The target is the lysozyme inhibitor LprI N-terminal domain-containing protein from Nitratifractor.

Target sequence: MKIFPRFIAGVFLSTALWAMPSDYCPQPPWCSTDWSLLSPGERTVCSDEILSIEDNLLSSIYRHLQFYPSIDVDALRLEEKAWLRRRNRIADRDELMLFYLERIRVLAERLARARRMR

Starting nanobody, numbered sequentially along the chain: QVQLQESGGGLVQPGGSLRLSCAASGRIINIYSMSWFRQAPGKEREFVAVALGFGGSTFYADSVQGRFTVSRDDAKNTVYLQMNSLKPEDTAVYYCAILERLSVRRFKLYWGQGTQVTVSS

Computed backbone of the complex, before any changes:
């Protein structure tokens, strides 16, 4: 029984000998923590490439909002803390995806409004 | 099926400029976002810039705000990154990523192959 066709000429041998690391997912920085210390939602984000991208995007929008004079930064920070507490309890990938997308839509619309009020 | 190809990288002196392009080889119908990421040697891939498919909003990492500009040409399914006032710290492989929305809950992520940007005297 052939275990596997490594015999595809020297190509497989060359590839196996010089295999490069796989591309890294752009995980949020906090994913470098011991995963046993992460909440269910946090582990789901760190294990999914699309959710990791969405978290980077959301973080960027959130940071941008804080520089606009029309934004109540204290209220925004309180909202973010509450949103994160809920996010941390959502382990289901598809549910978490929708949770992120709705938040991104809301914050992006607020940012667009803030830019028009300058 | 769909492939992304970055171009426009190269060697440039500090203070110089480069314009990166990322073109899709196939049709992507409902674009949620078009993003740039970069990866320096020994570091994790990090966010640089994004153009949302809705509302036309753009956002940038703090380290590039005011120096980089992302734009898009929807007719060509192409995203651009104009990089001005380049610094040695901007040296990295730059990747584009397109997030396509297939349905309410389903998305597809496309990555480019990367283009090297080197900022050095």
């Amino acid at each position: 029984m052939k275990i596997f066709p490594r015999f595809i000429a020297g190509v497989f041998l060359s590839t196996a000998l010089w295999a490069m690391p796989s591309d890294y997912c752009p995980q949020p920085p906090w994913c470098s923590t011991d995963w046993s210390l992460l909440s269910p939602g946090e582990r789901t984000v760190c294990s999914d490439e699309i959710l990791s991208i969405e978290d980077n995007l959301l973080s960027s929008i959130y940071r941008h909002l804080q520089f606009y004079p029309s934004i109540d930064v204290d209220a925004l920070r309180l909202e973010e803390k509450a949103w994160l507490r809920r996010r941390n309890r959502i382990a289901d990938r598809d549910e978490l995806m929708l949770f992120y997308l709705e938040r991104i839509r809301v914050l992006a619309e607020r940012l667009a409004r803030a830019r028009r009020m300058r | 099926q769909v492939q992304l190809q970055e171009s426009g990288g190269g060697l440039v002196q500090p203070g110089g400029s480069l314009r990166l392009s990322c073109a899709a080889s196939g049709r992507i119908i409902n674009i949620y976002s078009m993003s740039w990421f970069r990866q320096a040697p020994g570091k994790e891939r990090e966010f640089v810039a994004v153009a949302l498919g809705f509302g036309g909003s753009t956002f940038y990492a703090d380290s590039v705000q005011g120096r980089f500009t992302v734009s898009r040409d929807d007719a060509k399914n192409t995203v651009y990154l104009q990089m001005n006032s380049l610094k040695p710290e901007d040296t990295a492989v730059y990747y584009c990523a397109i997030l396509e929305r297939l349905s309410v809950r389903r998305f597809k992520l496309y990555w480019g192959q990367g283009t090297q940007v080197t900022v050095s005297s």

All structures and binding effects described here were predicted by computation, not measured in a laboratory.

## Design 1: F54L and F107V

Mutating the nanobody with F54L in CDR2 and F107V in CDR3 was predicted to impair binding. F107 had packed against target M97 and L101, while F54 only grazed target I104, R105 and A108. The mutant could not be placed reliably on the target, and the effects of removing the two rings could not be separated.

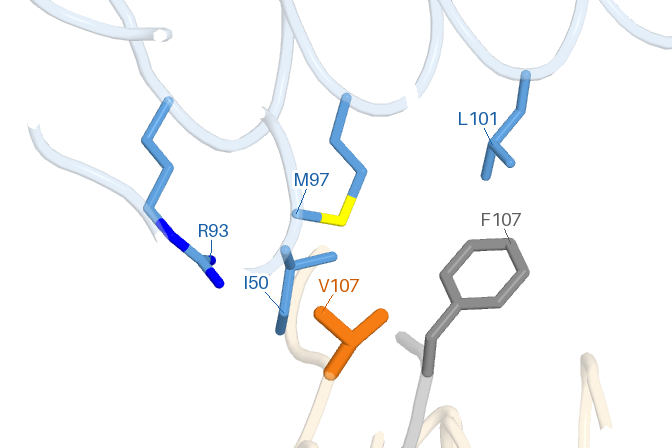
F107V near target I50, M97 and L101, with the old side chain in gray, the new one in orange and target residues in blue. The close-ups each come from a single predicted structure, whose polar contacts are dashed; some don't hold up in repeat predictions, and the text doesn't count them.

## Design 2: S57V

With S57V in CDR2, the nanobody was predicted to bind more tightly, and this design became the parent. Serine had only brushed target A108, A112 and R115, whereas valine settled against A108. Alanines leave a shallow nonpolar patch on a helix, which probably suited valine's methyl groups better than a hydroxyl.

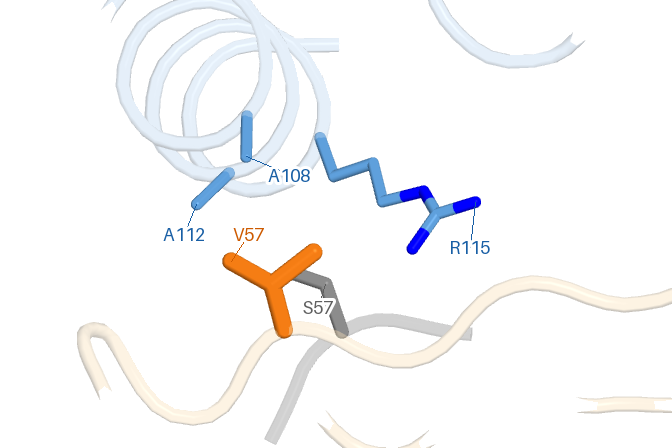
S57V beside target A108, A112 and R115.

## Design 3: R101W and R105F

The CDR3 pair R101W and R105F was strongly disfavored by the calculation. In the parent, binder R105 lay against target L98, and binder R101 just reached it. Aromatic rings might seem natural partners for leucine, but no dependable binding mode emerged to show which mutation was responsible.

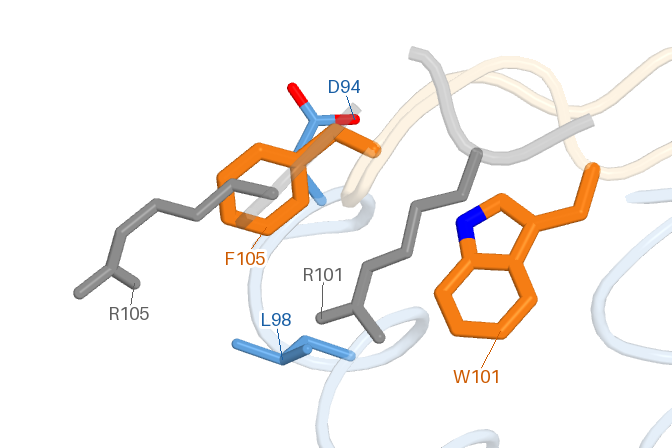
R101W and R105F with target D94 and L98.

## Design 4: F107L

F107L in CDR3 brought a large predicted gain and was carried forward. Phenylalanine had rested on target M97 and L101; leucine kept L101 and reached I50 in place of M97. Elsewhere, binder Y32 gained a hydrogen bond to target E54. A smaller, more flexible hydrophobic side chain may have fitted better between the target's helices.

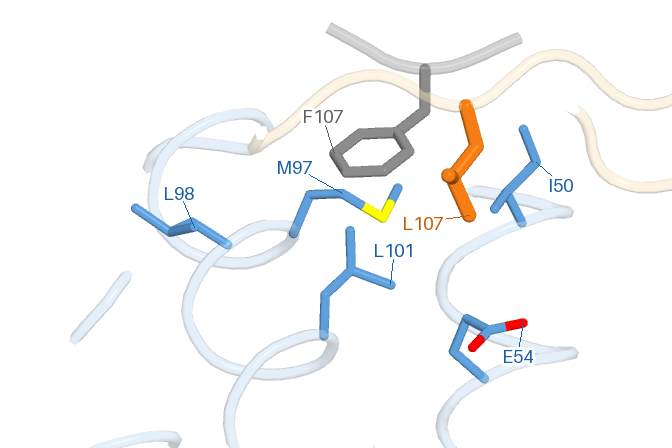
F107L among target I50, E54, M97 and L101.

## Design 5: G55V

Predicted binding was essentially unchanged by G55V in CDR2, so the parent was retained. Glycine had made no lasting contact, and valine only skimmed target A108 and A112. Neighboring binder V57 moved from A108 to A112, suggesting that packing was redistributed more than increased.

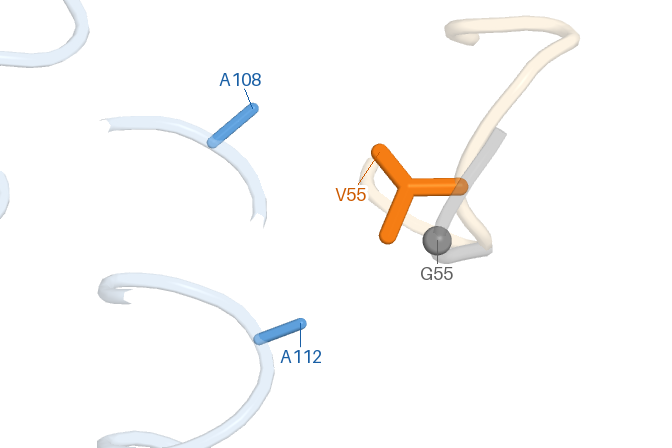
G55V next to target A108 and A112.

## Design 6: L109T

L109T in CDR3 sharply reduced predicted binding. Leucine had covered target E49, I50 and I53, but threonine retained only E49, and the hydrogen bond from binder Y32 to target E54 disappeared. Bringing a polar, beta-branched side chain up to the isoleucines may have been costly.

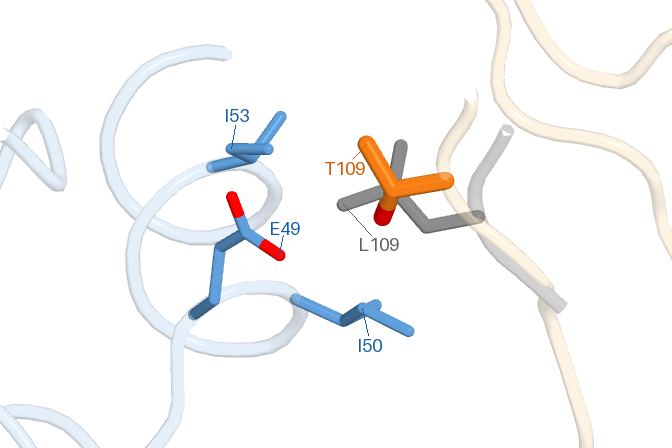
L109T with target E49, I50 and I53.

## Design 7: F54T and L107V

Combining F54T in CDR2 with L107V in CDR3 gave a large predicted loss. In the parent, F54 leaned on target R105, and L107 bridged target I50 and L101. Both replacements shortened a contacting side chain, but the modelled complex was too uncertain to reveal what either did.

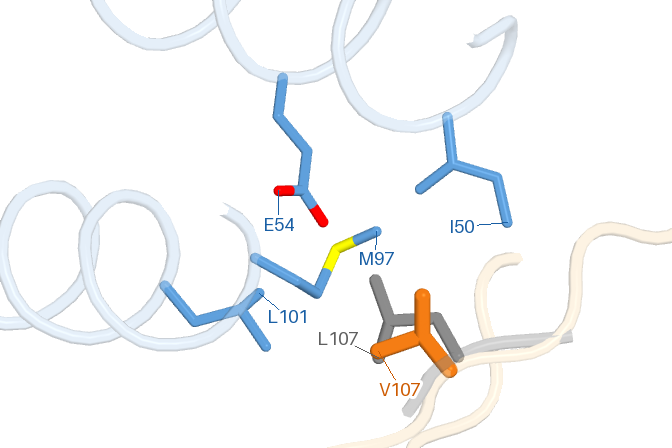
L107V near target I50, E54, M97 and L101.

## Design 8: L107V

Carrying L107V alone, the nanobody was predicted to bind more weakly. Valine still met target I50 and L101 and added M97, while binder Y32 traded its hydrogen bond with target E54 for one to the backbone of L101. Leucine's shape therefore seemed to matter beyond its hydrophobicity. The loss was milder than in design 7, implying that F54T had added a cost there.

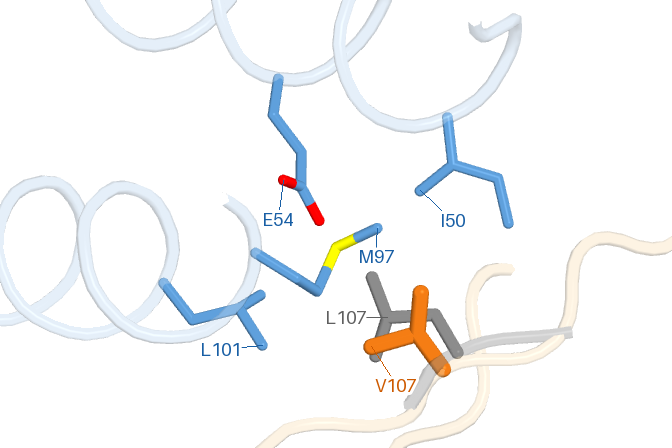
L107V among target I50, E54, M97 and L101.

## Design 9: R101P

The calculation heavily disfavored R101P in CDR3. Arginine had made only glancing contact with target L101, and the mutant had no reliable placement, so contacts did not explain the result. Proline restricts the backbone and may have disturbed the loop's shape.

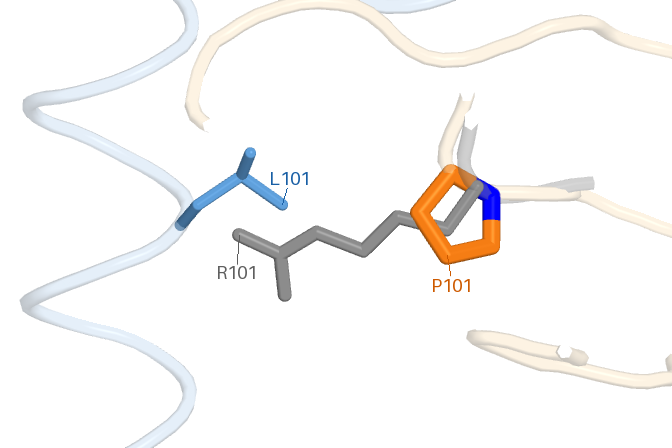
R101P beside target L101.

## Design 10: Y32W and G55V

Together, Y32W in CDR1 and G55V in CDR2 were predicted to improve binding, and both entered the parent. Like tyrosine, tryptophan hydrogen-bonded to target E54 and lay against L101, but its larger ring system also reached I104. V55 now packed against target A108, with binder V57 on A112. Since G55V alone had been neutral in the same parent, the gain probably came from tryptophan, by itself or with help from V55.

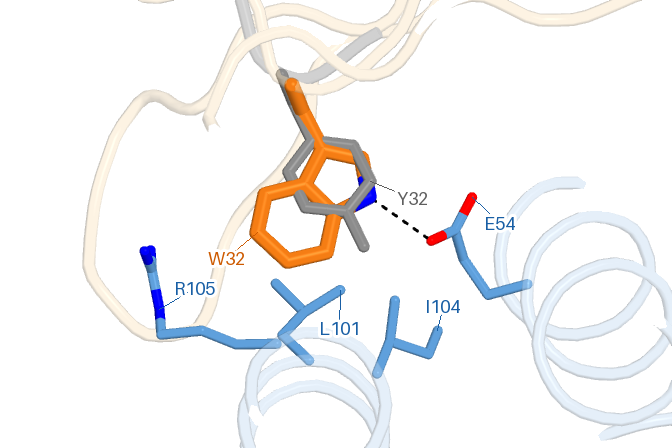
Y32W with target E54, L101 and I104.

## Design 11: W32Y and L99I

The reversion W32Y, paired with L99I in CDR3, greatly reduced predicted binding. Tyrosine kept the hydrogen bond to target E54 but gave up I104. L99 had pressed against target I50, whereas isoleucine, which branches closer to the backbone, only grazed I53 and E54. Both mutations removed nonpolar packing, so either could have contributed.

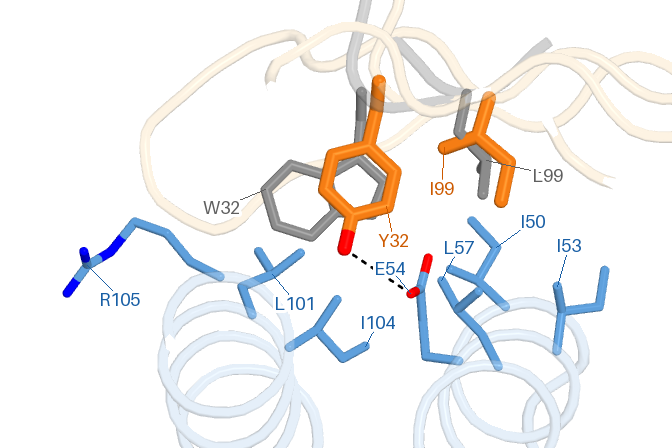
W32Y and L99I near target I50, I53, E54 and I104.

## Design 12: I31P and F54V

A design with I31P in CDR1 and F54V in CDR2 was predicted to bind much more weakly. Position 31 had no stable target contact before or after. At position 54, valine kept target R105 but lost A108, and binder W32 also lost its hydrogen bond to target E54. Proline might have displaced the adjacent W32, though its effect was not isolated.

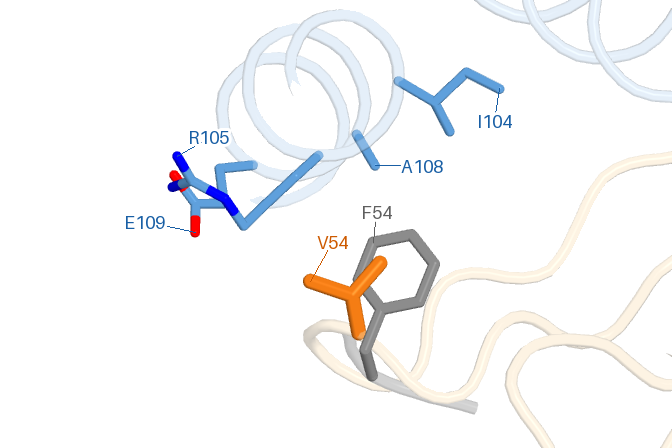
F54V beside target I104, R105 and A108.

## Design 13: L109R

L109R in CDR3 was predicted to impair binding severely. Leucine's partners had included target E49, a conceivable match for arginine, but also the nonpolar I50 and I53. No trustworthy arrangement emerged for the mutant, perhaps because a long, charged side chain could not be accommodated beside those isoleucines.

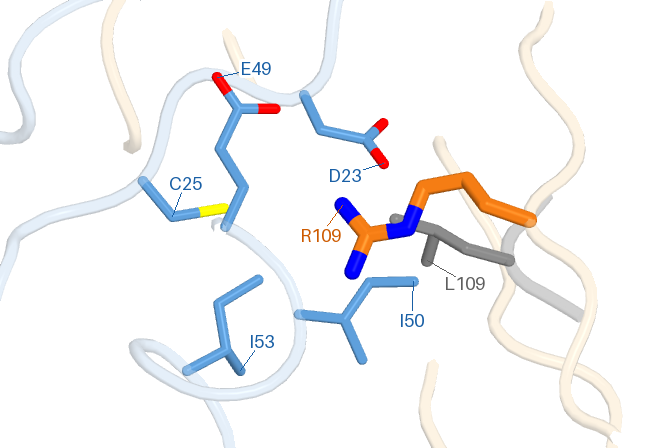
L109R near target E49, I50 and I53.

## Design 14: R105P

Mutating the binder's CDR3 with R105P led to a predicted loss. Proline preserved arginine's packing against target D94 and L98 and even added M97. However, binder R106 lost its salt bridge to target D94, and binder R101 and L107 also lost contacts. The rigid backbone may have pulled these neighbors out of position.

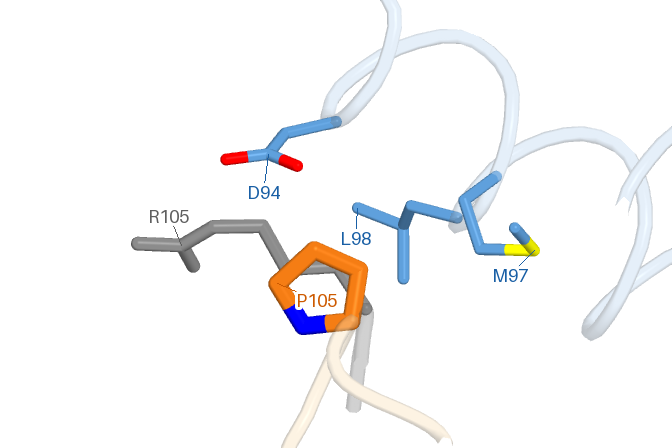
R105P with target D94, M97 and L98.

## Design 15: V104P

V104P in CDR3 left predicted binding about the same and was not kept. Valine had sat against target L98, while proline touched L98 and L101 only lightly. That packing apparently contributed little, and this point in the loop seemed able to accept proline.

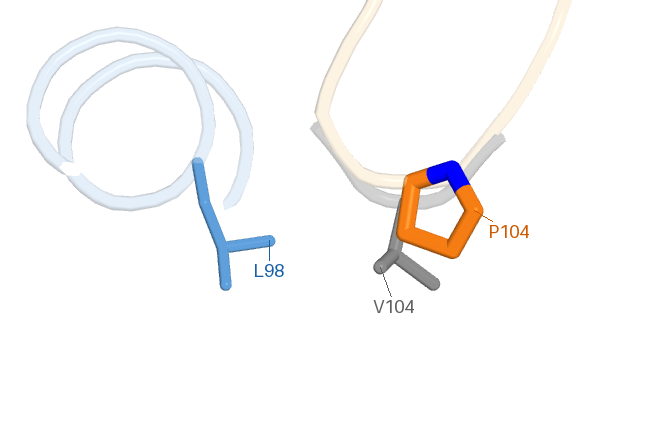
V104P next to target L98.

## Design 16: V50A and R105N

V50A in CDR2 with R105N in CDR3 was favored by the calculation, making this the new parent. Where arginine had simply packed against target D94 and L98, asparagine hydrogen-bonded to the D94 backbone and stayed on L98. Position 50 remained in marginal contact with target L57, but binder F47 gained packing on target N56 and L57, and binder F37 on target I53. Alanine may have made room for these framework rings, although neither mutation was tested alone.

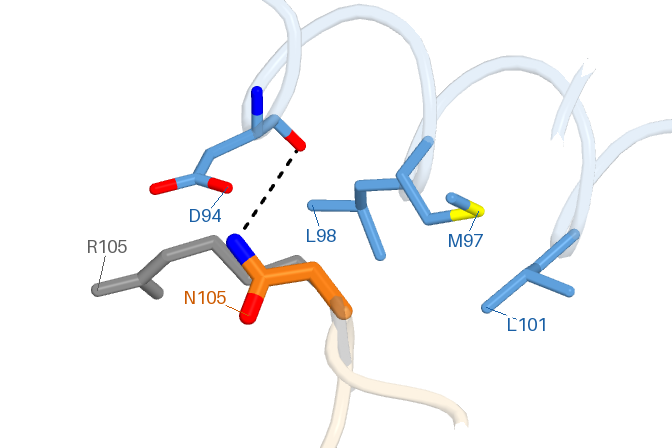
R105N among target D94, M97, L98 and L101.

## Design 17: S33R and F54G

A large predicted loss followed S33R in CDR1 and F54G in CDR2. Serine had scarcely reached target L57; arginine packed against it and formed a salt bridge with E54. Glycine, meanwhile, gave up phenylalanine's contacts with target R105 and A108. The nanobody shifted, and its W32 lost both the hydrogen bond to target E54 and the packing on I104. Competition for E54, the missing ring or both may have outweighed the new salt bridge.

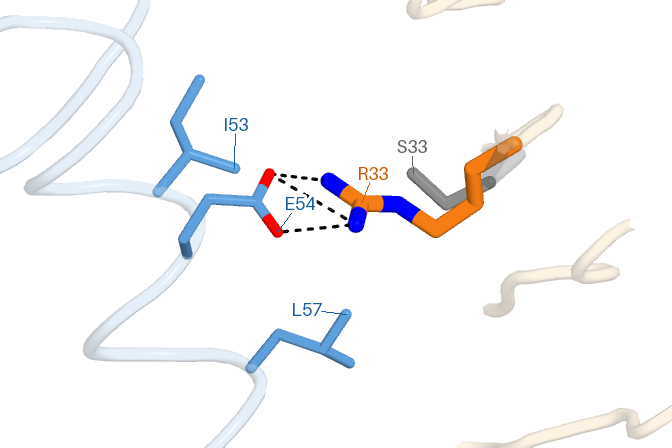
S33R with target I53, E54 and L57.

## Design 18: L109A

With L109A in CDR3, predicted binding was roughly unchanged, and the parent stayed. Alanine held on to target I50 but not E49 or I53, while binder L99 picked up I53, possibly compensating. The earlier threonine and arginine losses may thus have reflected polarity or shape more than the absence of leucine, though they arose in different parents.

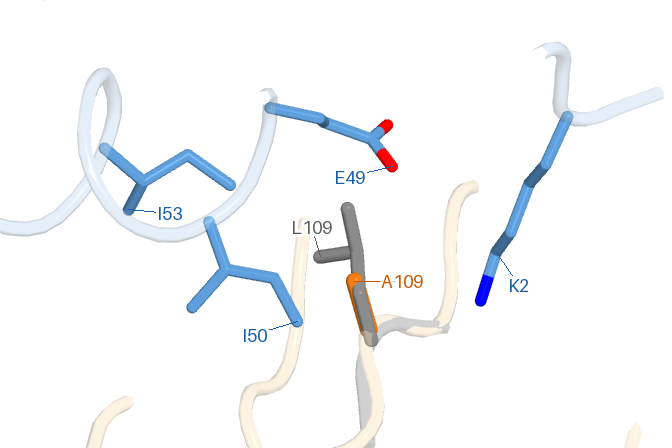
L109A beside target E49, I50 and I53.

## Design 19: N105L

N105L in CDR3 made no appreciable difference to predicted binding and was not adopted. Leucine packed against target D94 and L98 but could not reproduce asparagine's hydrogen bond to the D94 backbone. That bond appeared dispensable, or replaceable by nonpolar contact.

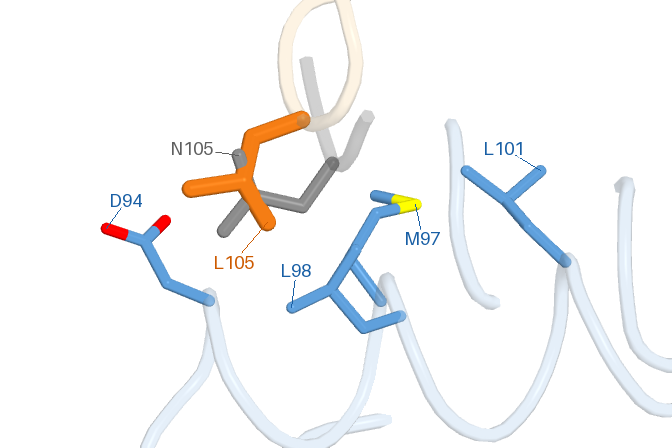
N105L near target D94, M97 and L98.

## What the target wants from a binder

The best design overall was design 16, which carried Y32W, V50A, G55V, S57V, R105N and F107L. It was predicted to bind much more tightly than the starting nanobody, with a confidently modelled interface.

Final sequence: QVQLQESGGGLVQPGGSLRLSCAASGRIINIWSMSWFRQAPGKEREFVAAALGFVGVTFYADSVQGRFTVSRDDAKNTVYLQMNSLKPEDTAVYYCAILERLSVNRLKLYWGQGTQVTVSS

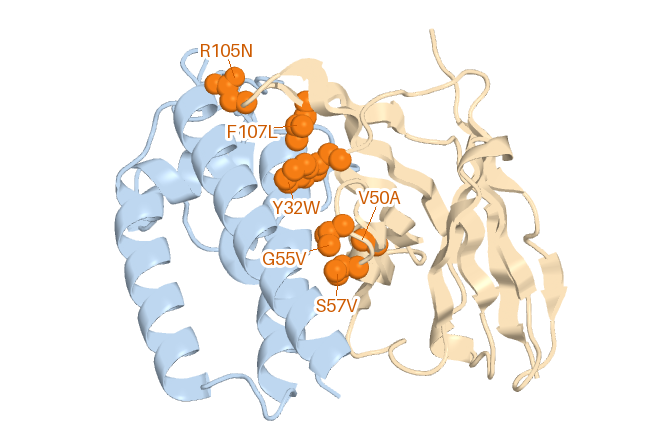
The final complex, with the target in pale blue, the binder in pale orange and the mutated side chains as orange spheres.

The predictions favored well-fitted nonpolar side chains along the target's helices. At binder position 107, leucine outperformed both phenylalanine and valine, spanning target I50 and L101. At position 32, tryptophan combined a hydrogen bond to target E54 with packing on L101 and I104. At position 57, a small hydrophobic residue suited the patch around target A108 and A112.

Several original residues completed the modelled interface. Binder L99 and L109 met target I50, and F54 rested on target R105 and A108. The binder's aromatic F37, F47, F59 and W111 covered the target's helical surface from E49 to H64, with a salt bridge from binder D62 to target R63 alongside. These were never mutated, so their individual importance remained untested.

The calculations tolerated proline at binder position 104, asparagine or leucine at 105, and alanine at 109. They argued against threonine or arginine at 109 and proline at 101 or 105. Every design that replaced F54 was also disfavored, although each carried a second mutation. Overall, the predictions favored keeping that ring, the nonpolar packing around target I50 and L101, and the hydrogen bond from position 32 to target E54.